The target is a Clostridium protein containing a group II intron maturase-specific domain, and the sequence used here may be just one domain of it. Its binding site is mostly helical, with aromatic and aliphatic side chains set among many lysines and arginines.

Target sequence: MKCKIKKRVNACLARNTMNQNIKDKIKELNLKIIGWKNYYNKTPYHKLVQIDKYIVFRFVIWYNVKRKRRKREDYINTVKLIRNMGLKYLCC

The starting design was a 92-residue minibinder that met this site mainly through its third and fourth helices.

Starting sequence: HSSREERIKKKLLKLVAEFKKEVDKTDKNGNLKKFAEKLEGIVDKFLDADDDDDALFDIAIELANLFFDFLGAAGDDDDLFELFIEIARIIM

A model of the two together, with the target as the first chain:
């Protein structure tokens, strides 16, 4: 399955991409998520939710490392921010 | 190769020990101790994974699920959260 998702997400969110703005990064990742949604259309909902949590956590790490933020509130706010900015989910 | 892997292992084990010590100071109802046991198990799986990409993806998913549990339930201990993120940055 599934190491391809981890590799693709990690490449998209690599350390050498930290100069990219968050809006462009969400657009880039959304294209991949749309493709994976079509590919995994028979995958159980609970597994899609688990993968979505991985993608969100990996993204919020990238953004908070970029901003040099470390606090719980920074991570909570980033989860809310990327949802509001339209990051797509496999489960929906 | 083996020296770098040993440095990573030593760093992860040190961070887990620091996490457990902070839990002992802060935990009032045993919930943080249960969280620390899950985190230690994830670290142990990572150290045994031997570049198995499927295992590494499963570990990353477990850690992401633990992150969202931590956001919802763990107290406001900033030191504990920062230790968790340091561990996660190595594993993810």
């Amino acid at each position: 399955m599934k190491c391809k998702i981890k590799k693709r997400v990690n490449a998209c969110l690599a350390r050498n991409t930290m100069n990219q703005n968050i809006k462009d990064k969400i657009k880039e990742l959304n294209l991949k998520i749309i493709g994976w949604k079509n590919y995994y259309n028979k995958t159980p909902y609970h597994k899609l939710v688990q993968i979505d949590k991985y993608i969100v956590f990996r993204f919020v790490i990238w953004y908070n490392v970029k901003r040099k933020r470390r606090k719980r509130e920074d991570y909570i706010n980033t989860v809310k921010l990327i949802r509001n900015m339209g990051l797509k989910y496999l489960c929906c | 190769h083996s020296s770098r892997e040993e440095r990573i292992k030593k760093k992860l084990l040190k961070l887990v020990a620091e996490f457990k010590k902070e839990v002992d100071k802060t935990d009032k109802n045993g919930n943080l101790k249960k969280f620390a046991e899950k985190l230690e198990g994830i670290v142990d799986k990572f150290l045994d994974a031997d570049d198995d990409d499927d295992a590494l993806f499963d570990i990353a998913i477990e850690l992401a699920n633990l992150f969202f549990d931590f956001l919802g339930a763990a107290g406001d201990d900033d030191d504990l959260f920062e230790l968790f993120i340091e561990i996660a940055r190595i594993i993810m």

All structures and binding changes here were computed rather than measured, reflecting how a prediction model judged each variant's interface.

## Variant 1: F67Y

The binder's Phe67, on helix 3, rested against the target's Phe57, Val60 and Tyr75. The F67Y variant was predicted to bind on par with the starting design. Tyrosine kept only the contact with target Phe57, so the other two may have been dispensable.

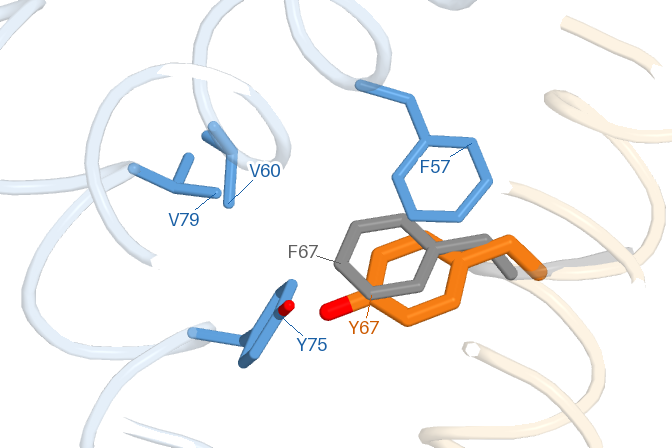
F67Y, with the old side chain in gray, the new one in orange, and target Phe57, Val60, Tyr75 and Val79 in blue. Only one of the repeated predictions is pictured each time, with dashes for its possible hydrogen bonds; the description keeps to bonds found in a majority of the models.

## Variant 2: D76E

In the loop after helix 3, the binder's Asp76 formed a salt bridge with target Arg72. Predicted affinity after D76E stood level with that of the starting design. The longer glutamate found no steady partner, suggesting that the bridge contributed little.

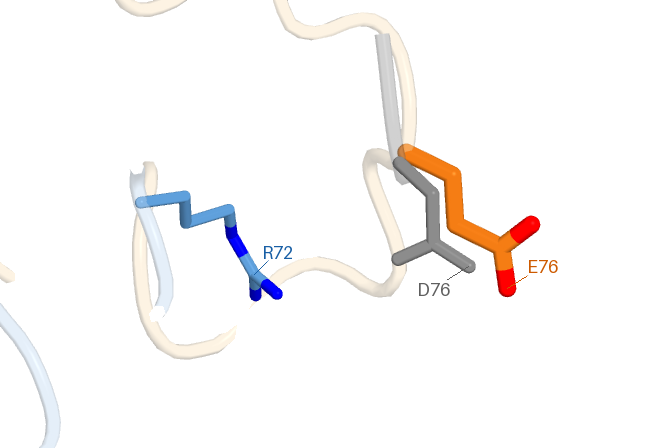
D76E beside target Arg72.

## Variant 3: A88Y

Ala88, on the binder's helix 4, touched target Phe57. For the A88Y variant, modelled binding deteriorated sharply. Tyrosine reached target Phe57, Arg58 and Ile61 and hydrogen-bonded to the arginine, but the binder's Phe57, Phe68 and Phe84 each lost a contact. The large ring probably disturbed packing in a space suited to a methyl group.

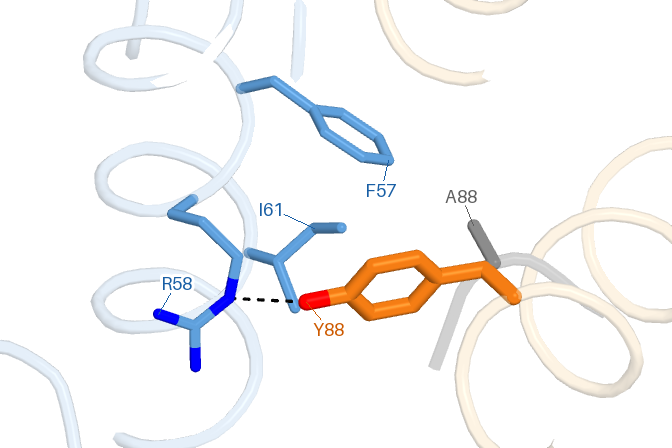
A88Y with target Phe57, Arg58 and Ile61.

## Variant 4: F57N

The binder's own Phe57, on helix 3, lay among target Lys2, Ile5, Lys6, Ile51 and Tyr54. Judged against the starting design, F57N conferred no real change in predicted binding. Asparagine traded that packing for a hydrogen bond to the backbone of target Lys6, which may have partly compensated.

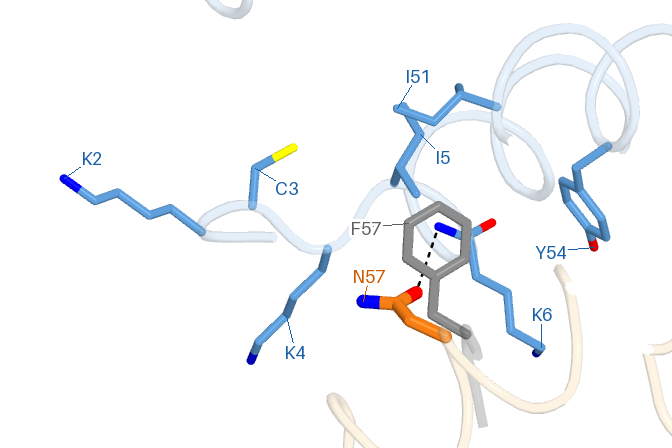
F57N among target Lys2, Ile5, Lys6, Ile51 and Tyr54.

## Variant 5: A60Y + I61S

On helix 3, the binder's Ala60 touched target Lys6 and Tyr54, while its Ile61 touched target Gln50. Swapping in A60Y + I61S left a weaker predicted binder. Tyrosine kept alanine's partners and serine hydrogen-bonded to target Lys6, but binder Phe57 lost target Ile5 and Tyr54. Either added bulk or lost hydrophobic surface could have been responsible.

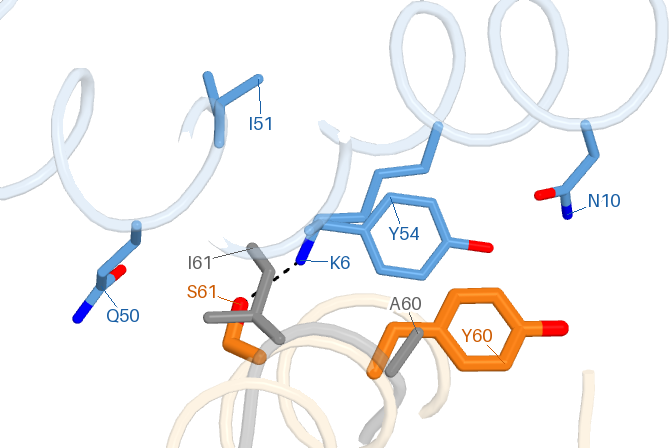
A60Y + I61S near target Lys6, Gln50 and Tyr54.

## Variant 6: E82Q + I85L

On helix 4, binder Glu82 touched target Arg70 and formed a salt bridge with Lys71, while binder Ile85 met target Phe57 and Tyr75. The E82Q + I85L variant was expected to bind about as well as the starting design. Glutamine exchanged the bridge for a hydrogen bond to the backbone of target Arg70, and leucine kept only Tyr75. Gains and losses may have balanced.

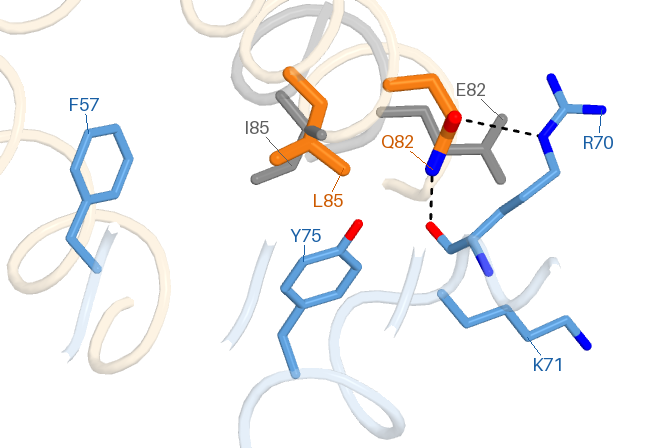
E82Q + I85L with target Phe57, Arg70, Lys71 and Tyr75.

## Variant 7: I85M

I85M replaced only the binder's Ile85, which lay against target Phe57 and Tyr75. Computed affinity stood above that of the starting design, making this the best design so far. Methionine kept both partners and added target Ile61. Its long, flexible side chain probably reached hydrophobic surface that the branched isoleucine and leucine had missed.

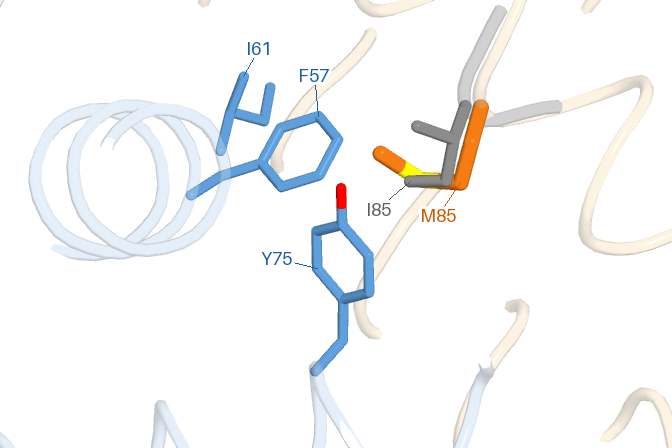
I85M with target Phe57, Ile61 and Tyr75.

## Variant 8: A64S

With Met85 carried forward, A64S changed a helix 3 alanine that sat against target Tyr54 and Phe57. Predicted binding persisted essentially unchanged. Serine touched the same rings, presumably because it was small enough to fit, and the replacement was not kept.

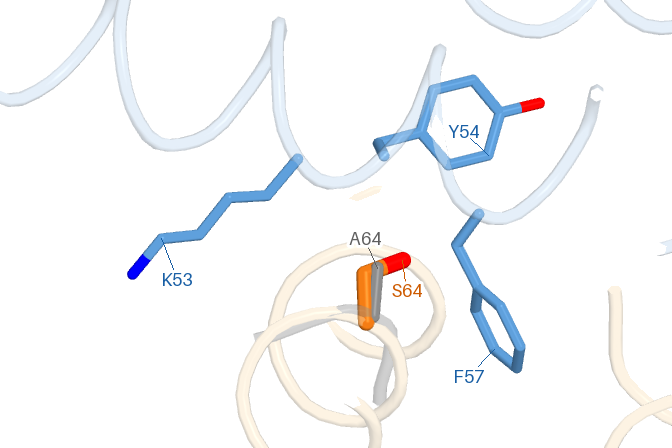
A64S beside target Lys53, Tyr54 and Phe57.

## Variant 9: I61L

The binder's Ile61 now contacted target Gln50 and Tyr54. Judged against the best design so far, I61L made no appreciable difference to modelled binding. Leucine held both partners and added target Ile51, so these similar hydrophobic residues appeared interchangeable here.

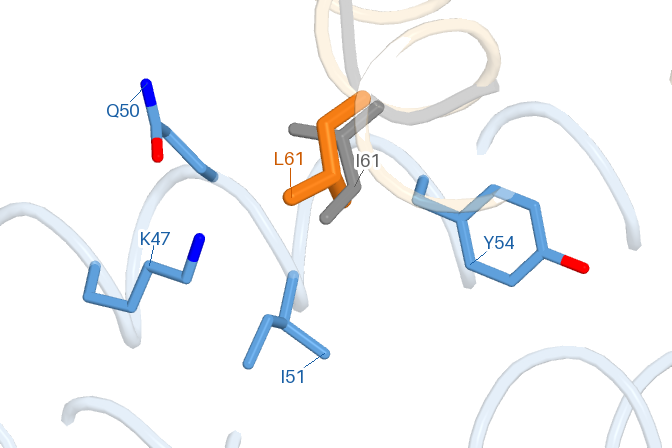
I61L near target Gln50, Ile51 and Tyr54.

## Variant 10: E82D + M92L

Binder Glu82 now formed a salt bridge with target Arg70. The binder's last residue, Met92, lay against target Tyr54, Phe57 and Ile61, with a backbone hydrogen bond to Asn10. Swapping in E82D + M92L weakened predicted binding. Aspartate only grazed target Arg70, while leucine gained target Arg58 but lost Ile61 and Asn10. Shorter reach at either position could explain the result.

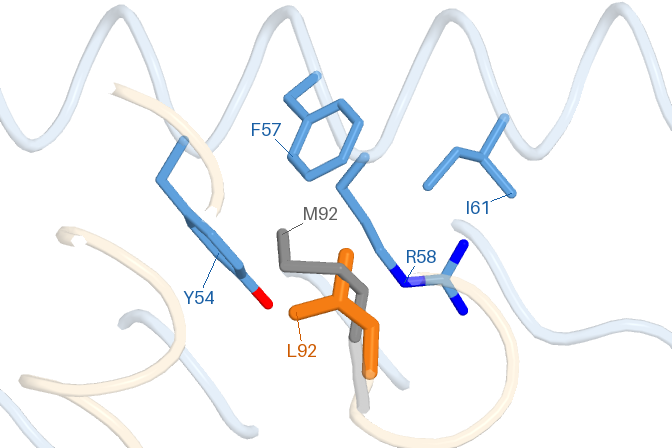
M92L with target Tyr54, Phe57, Arg58 and Ile61.

## Variant 11: E37D + A60Q

Glu37, on the binder's helix 2, had no steady target contact, while binder Ala60 touched target Lys6 and Tyr54. The E37D + A60Q variant was predicted to bind more strongly and became the best design so far, with both replacements joining Met85. Asp37 also had no steady partner, and Gln60 kept only target Tyr54. The contacts did not explain the gain, and neither replacement was tested alone.

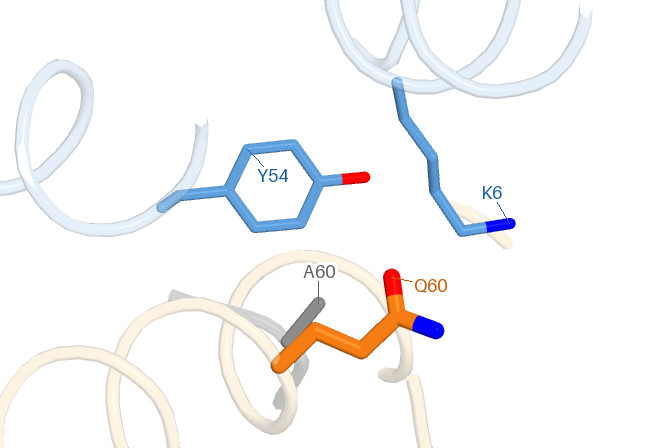
A60Q beside target Lys6 and Tyr54.

## Variant 12: M92L

In the updated binder, Met92 spanned target Tyr54, Phe57, Arg58 and Ile61. Predicted affinity after M92L alone stood below that of the best design so far. Leucine retained target Phe57 and Arg58 but lost Tyr54 and Ile61. Covering the whole patch probably depended on methionine's length and flexibility as well as its hydrophobicity.

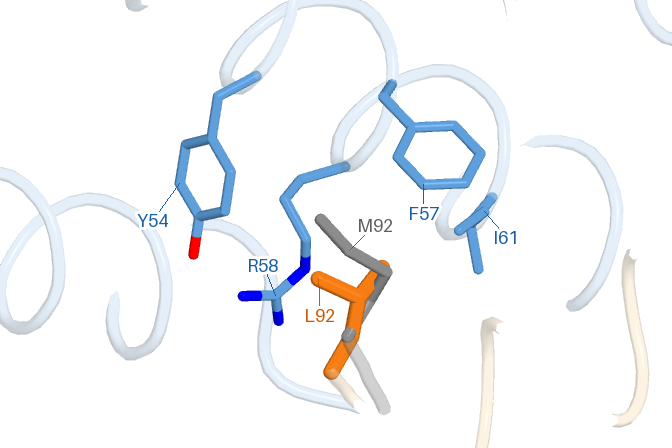
M92L among target Tyr54, Phe57, Arg58 and Ile61.

## Variant 13: A64S + G72Y

On helix 3, binder Ala64 met target Tyr54 and Phe57, and binder Gly72 had no lasting target contact. For the A64S + G72Y variant, computed binding held steady. Serine again preserved alanine's contacts. Tyrosine merely brushed target Arg72, Ile76 and Val79, apparently too lightly to matter.

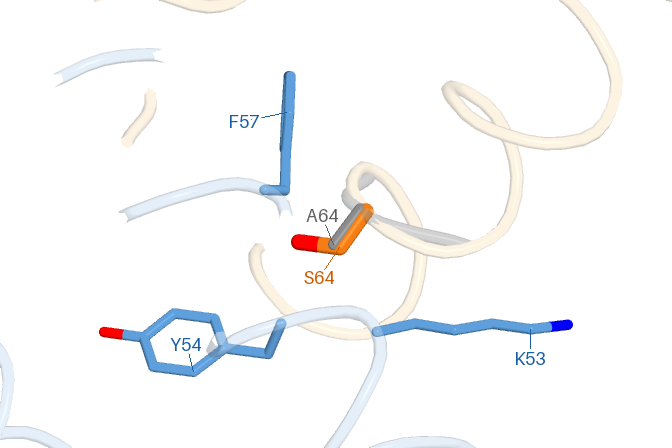
A64S with target Lys53, Tyr54 and Phe57.

## Variant 14: D53E + G72Y

Binder Asp53, on helix 3, touched target Cys3, whereas binder Gly72 lacked a steady partner. Against the best design so far, D53E + G72Y conferred no clear change in predicted binding. Glutamate formed a salt bridge with target Lys6, and tyrosine skimmed target Arg72. Pairing charges costs them some contact with water, which may have offset the bridge's benefit.

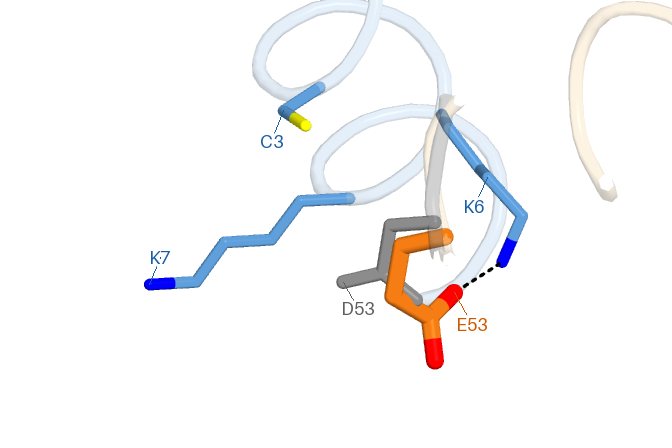
D53E near target Cys3, Lys6 and Lys7.

## Variant 15: D53E + M92L

This pair replaced binder Asp53, next to target Cys3, and binder Met92, on target Tyr54, Phe57, Arg58 and Ile61. Swapping in D53E + M92L gave a weaker modelled binder. The bridge to target Lys6 returned, and leucine again lost Tyr54 and Ile61. M92L was the likely cause, since it had also lowered predicted binding alone.

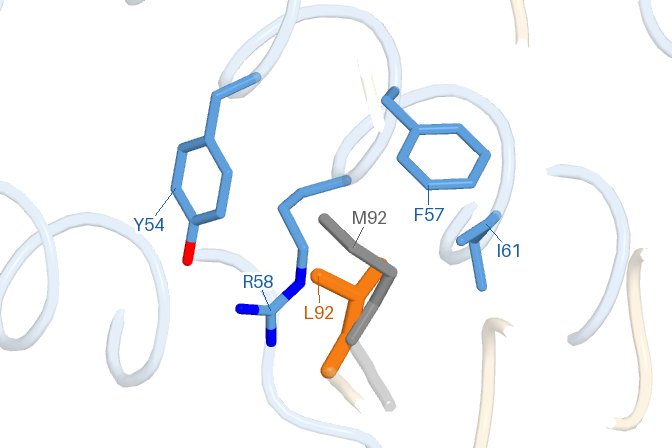
M92L beside target Tyr54, Phe57, Arg58 and Ile61.

## Variant 16: E82D + M92W

Binder Glu82 paired with target Arg70, and binder Met92 covered the patch around target Phe57. The E82D + M92W variant was predicted to bind far more weakly than the best design so far. Aspartate lost the salt bridge, while tryptophan met target Arg15, Arg58 and Ile61 but left Tyr54 and Phe57. The rigid rings probably fitted poorly, although E82D may have contributed.

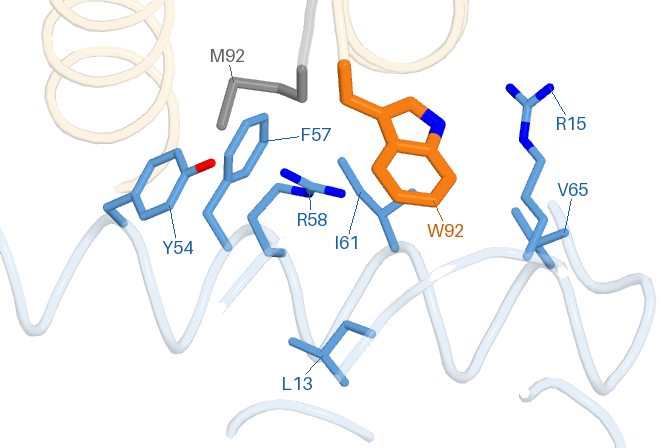
M92W with target Arg15, Tyr54, Phe57, Arg58 and Ile61.

## Variant 17: L71V

Binder Leu71, on helix 3, touched target Ile76 and made a backbone hydrogen bond to target Arg72. Expected affinity after L71V stood level with that of the best design so far. Valine preserved both interactions and also leaned on the arginine, so a smaller hydrophobic side chain seemed sufficient.

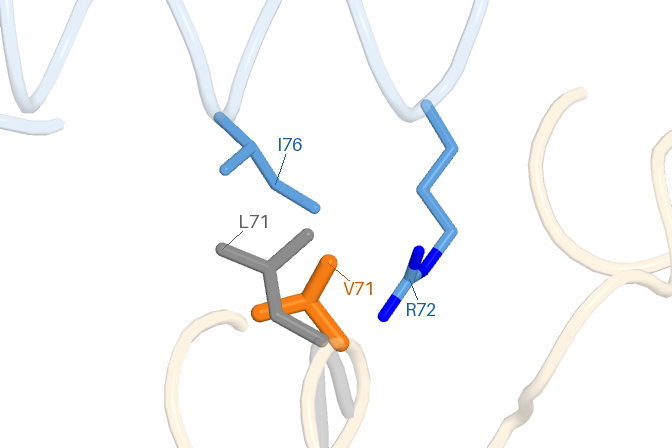
L71V near target Arg72 and Ile76.

## Variant 18: D53I + G75Y

Binder Asp53 touched target Cys3, and the backbone of the binder's loop residue Gly75 hydrogen-bonded to target Arg72. For the D53I + G75Y variant, predicted binding deteriorated. Both new residues made only glancing contacts, and the hydrogen bond disappeared. Glycine may have allowed a loop shape that tyrosine could not, but the two replacements were not tested separately.

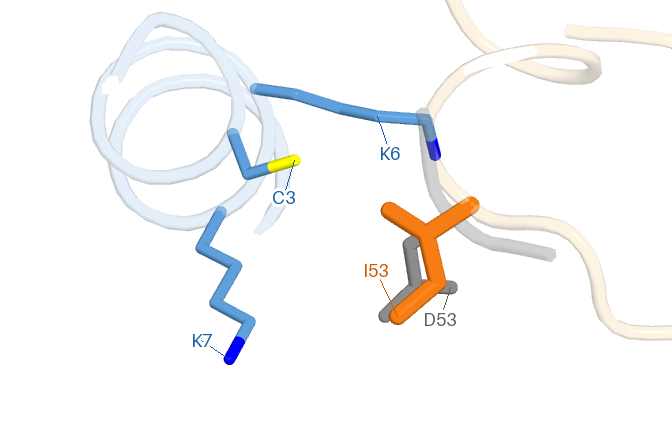
D53I with target Cys3, Lys6 and Lys7.

## Variant 19: A64S + N65S

Binder Ala64 sat on target Tyr54 and Phe57. Its neighbor Asn65 touched target Gln50 and Lys53 and hydrogen-bonded to the Gln50 backbone. Swapping in A64S + N65S left an about equally good predicted binder. Ser64 added target Lys53, while Ser65 lost the hydrogen bond and scarcely reached its partners. New salt bridges from binder Asp53 and Asp58 to target Lys6 and Lys2 may have compensated.

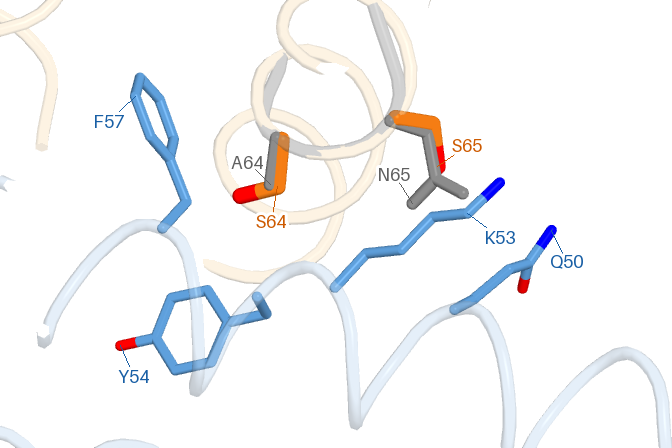
A64S + N65S beside target Gln50, Lys53, Tyr54 and Phe57.

## The resulting design

The overall best was variant 11, carrying E37D + A60Q + I85M. It was predicted to bind better than the starting design, and its interface was modelled with confidence.

Final sequence: HSSREERIKKKLLKLVAEFKKEVDKTDKNGNLKKFADKLEGIVDKFLDADDDDDALFDIQIELANLFFDFLGAAGDDDDLFELFMEIARIIM

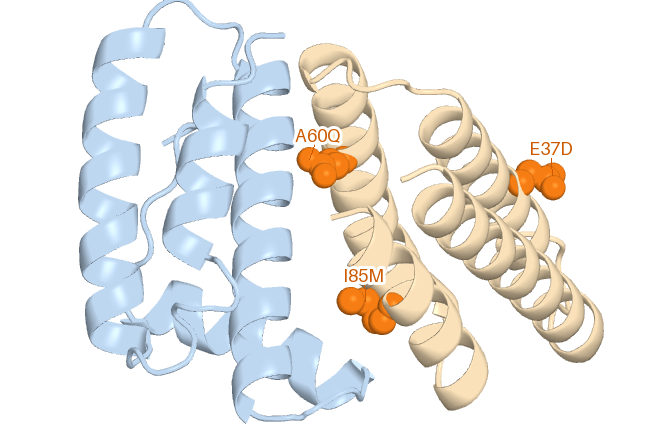
The final complex, with the target in pale blue, the binder in pale orange, and the side chains changed by E37D + A60Q + I85M as orange spheres.

## What this target wants

The predictions favored hydrophobic coverage of the target's Tyr54, Phe57, Ile61 and Tyr75. Flexible methionines suited binder positions 85 and 92, each supported by a single replacement. Small residues suited the close approaches to target Phe57: alanine at binder position 88, and alanine or serine at 64. The binder's Gln60 and Asp37 were favored as a pair.

Around that center, the binder's Phe67, Phe68 and Phe81 supplied aromatic packing, though the last two were never varied. Binder positions 61 and 71 accepted similar aliphatic residues, and the backbones of 71 and Gly75 held target Arg72.

The predictions argued against tyrosine at binder position 88 and leucine at 92. They also disfavored E82D + M92W, A60Y + I61S and D53I + G75Y, where individual effects remained uncertain. Despite the site's many positive charges, salt bridges often came and went with little predicted effect, so side chains that fitted the hydrophobic patch appeared to matter more than added charge pairs.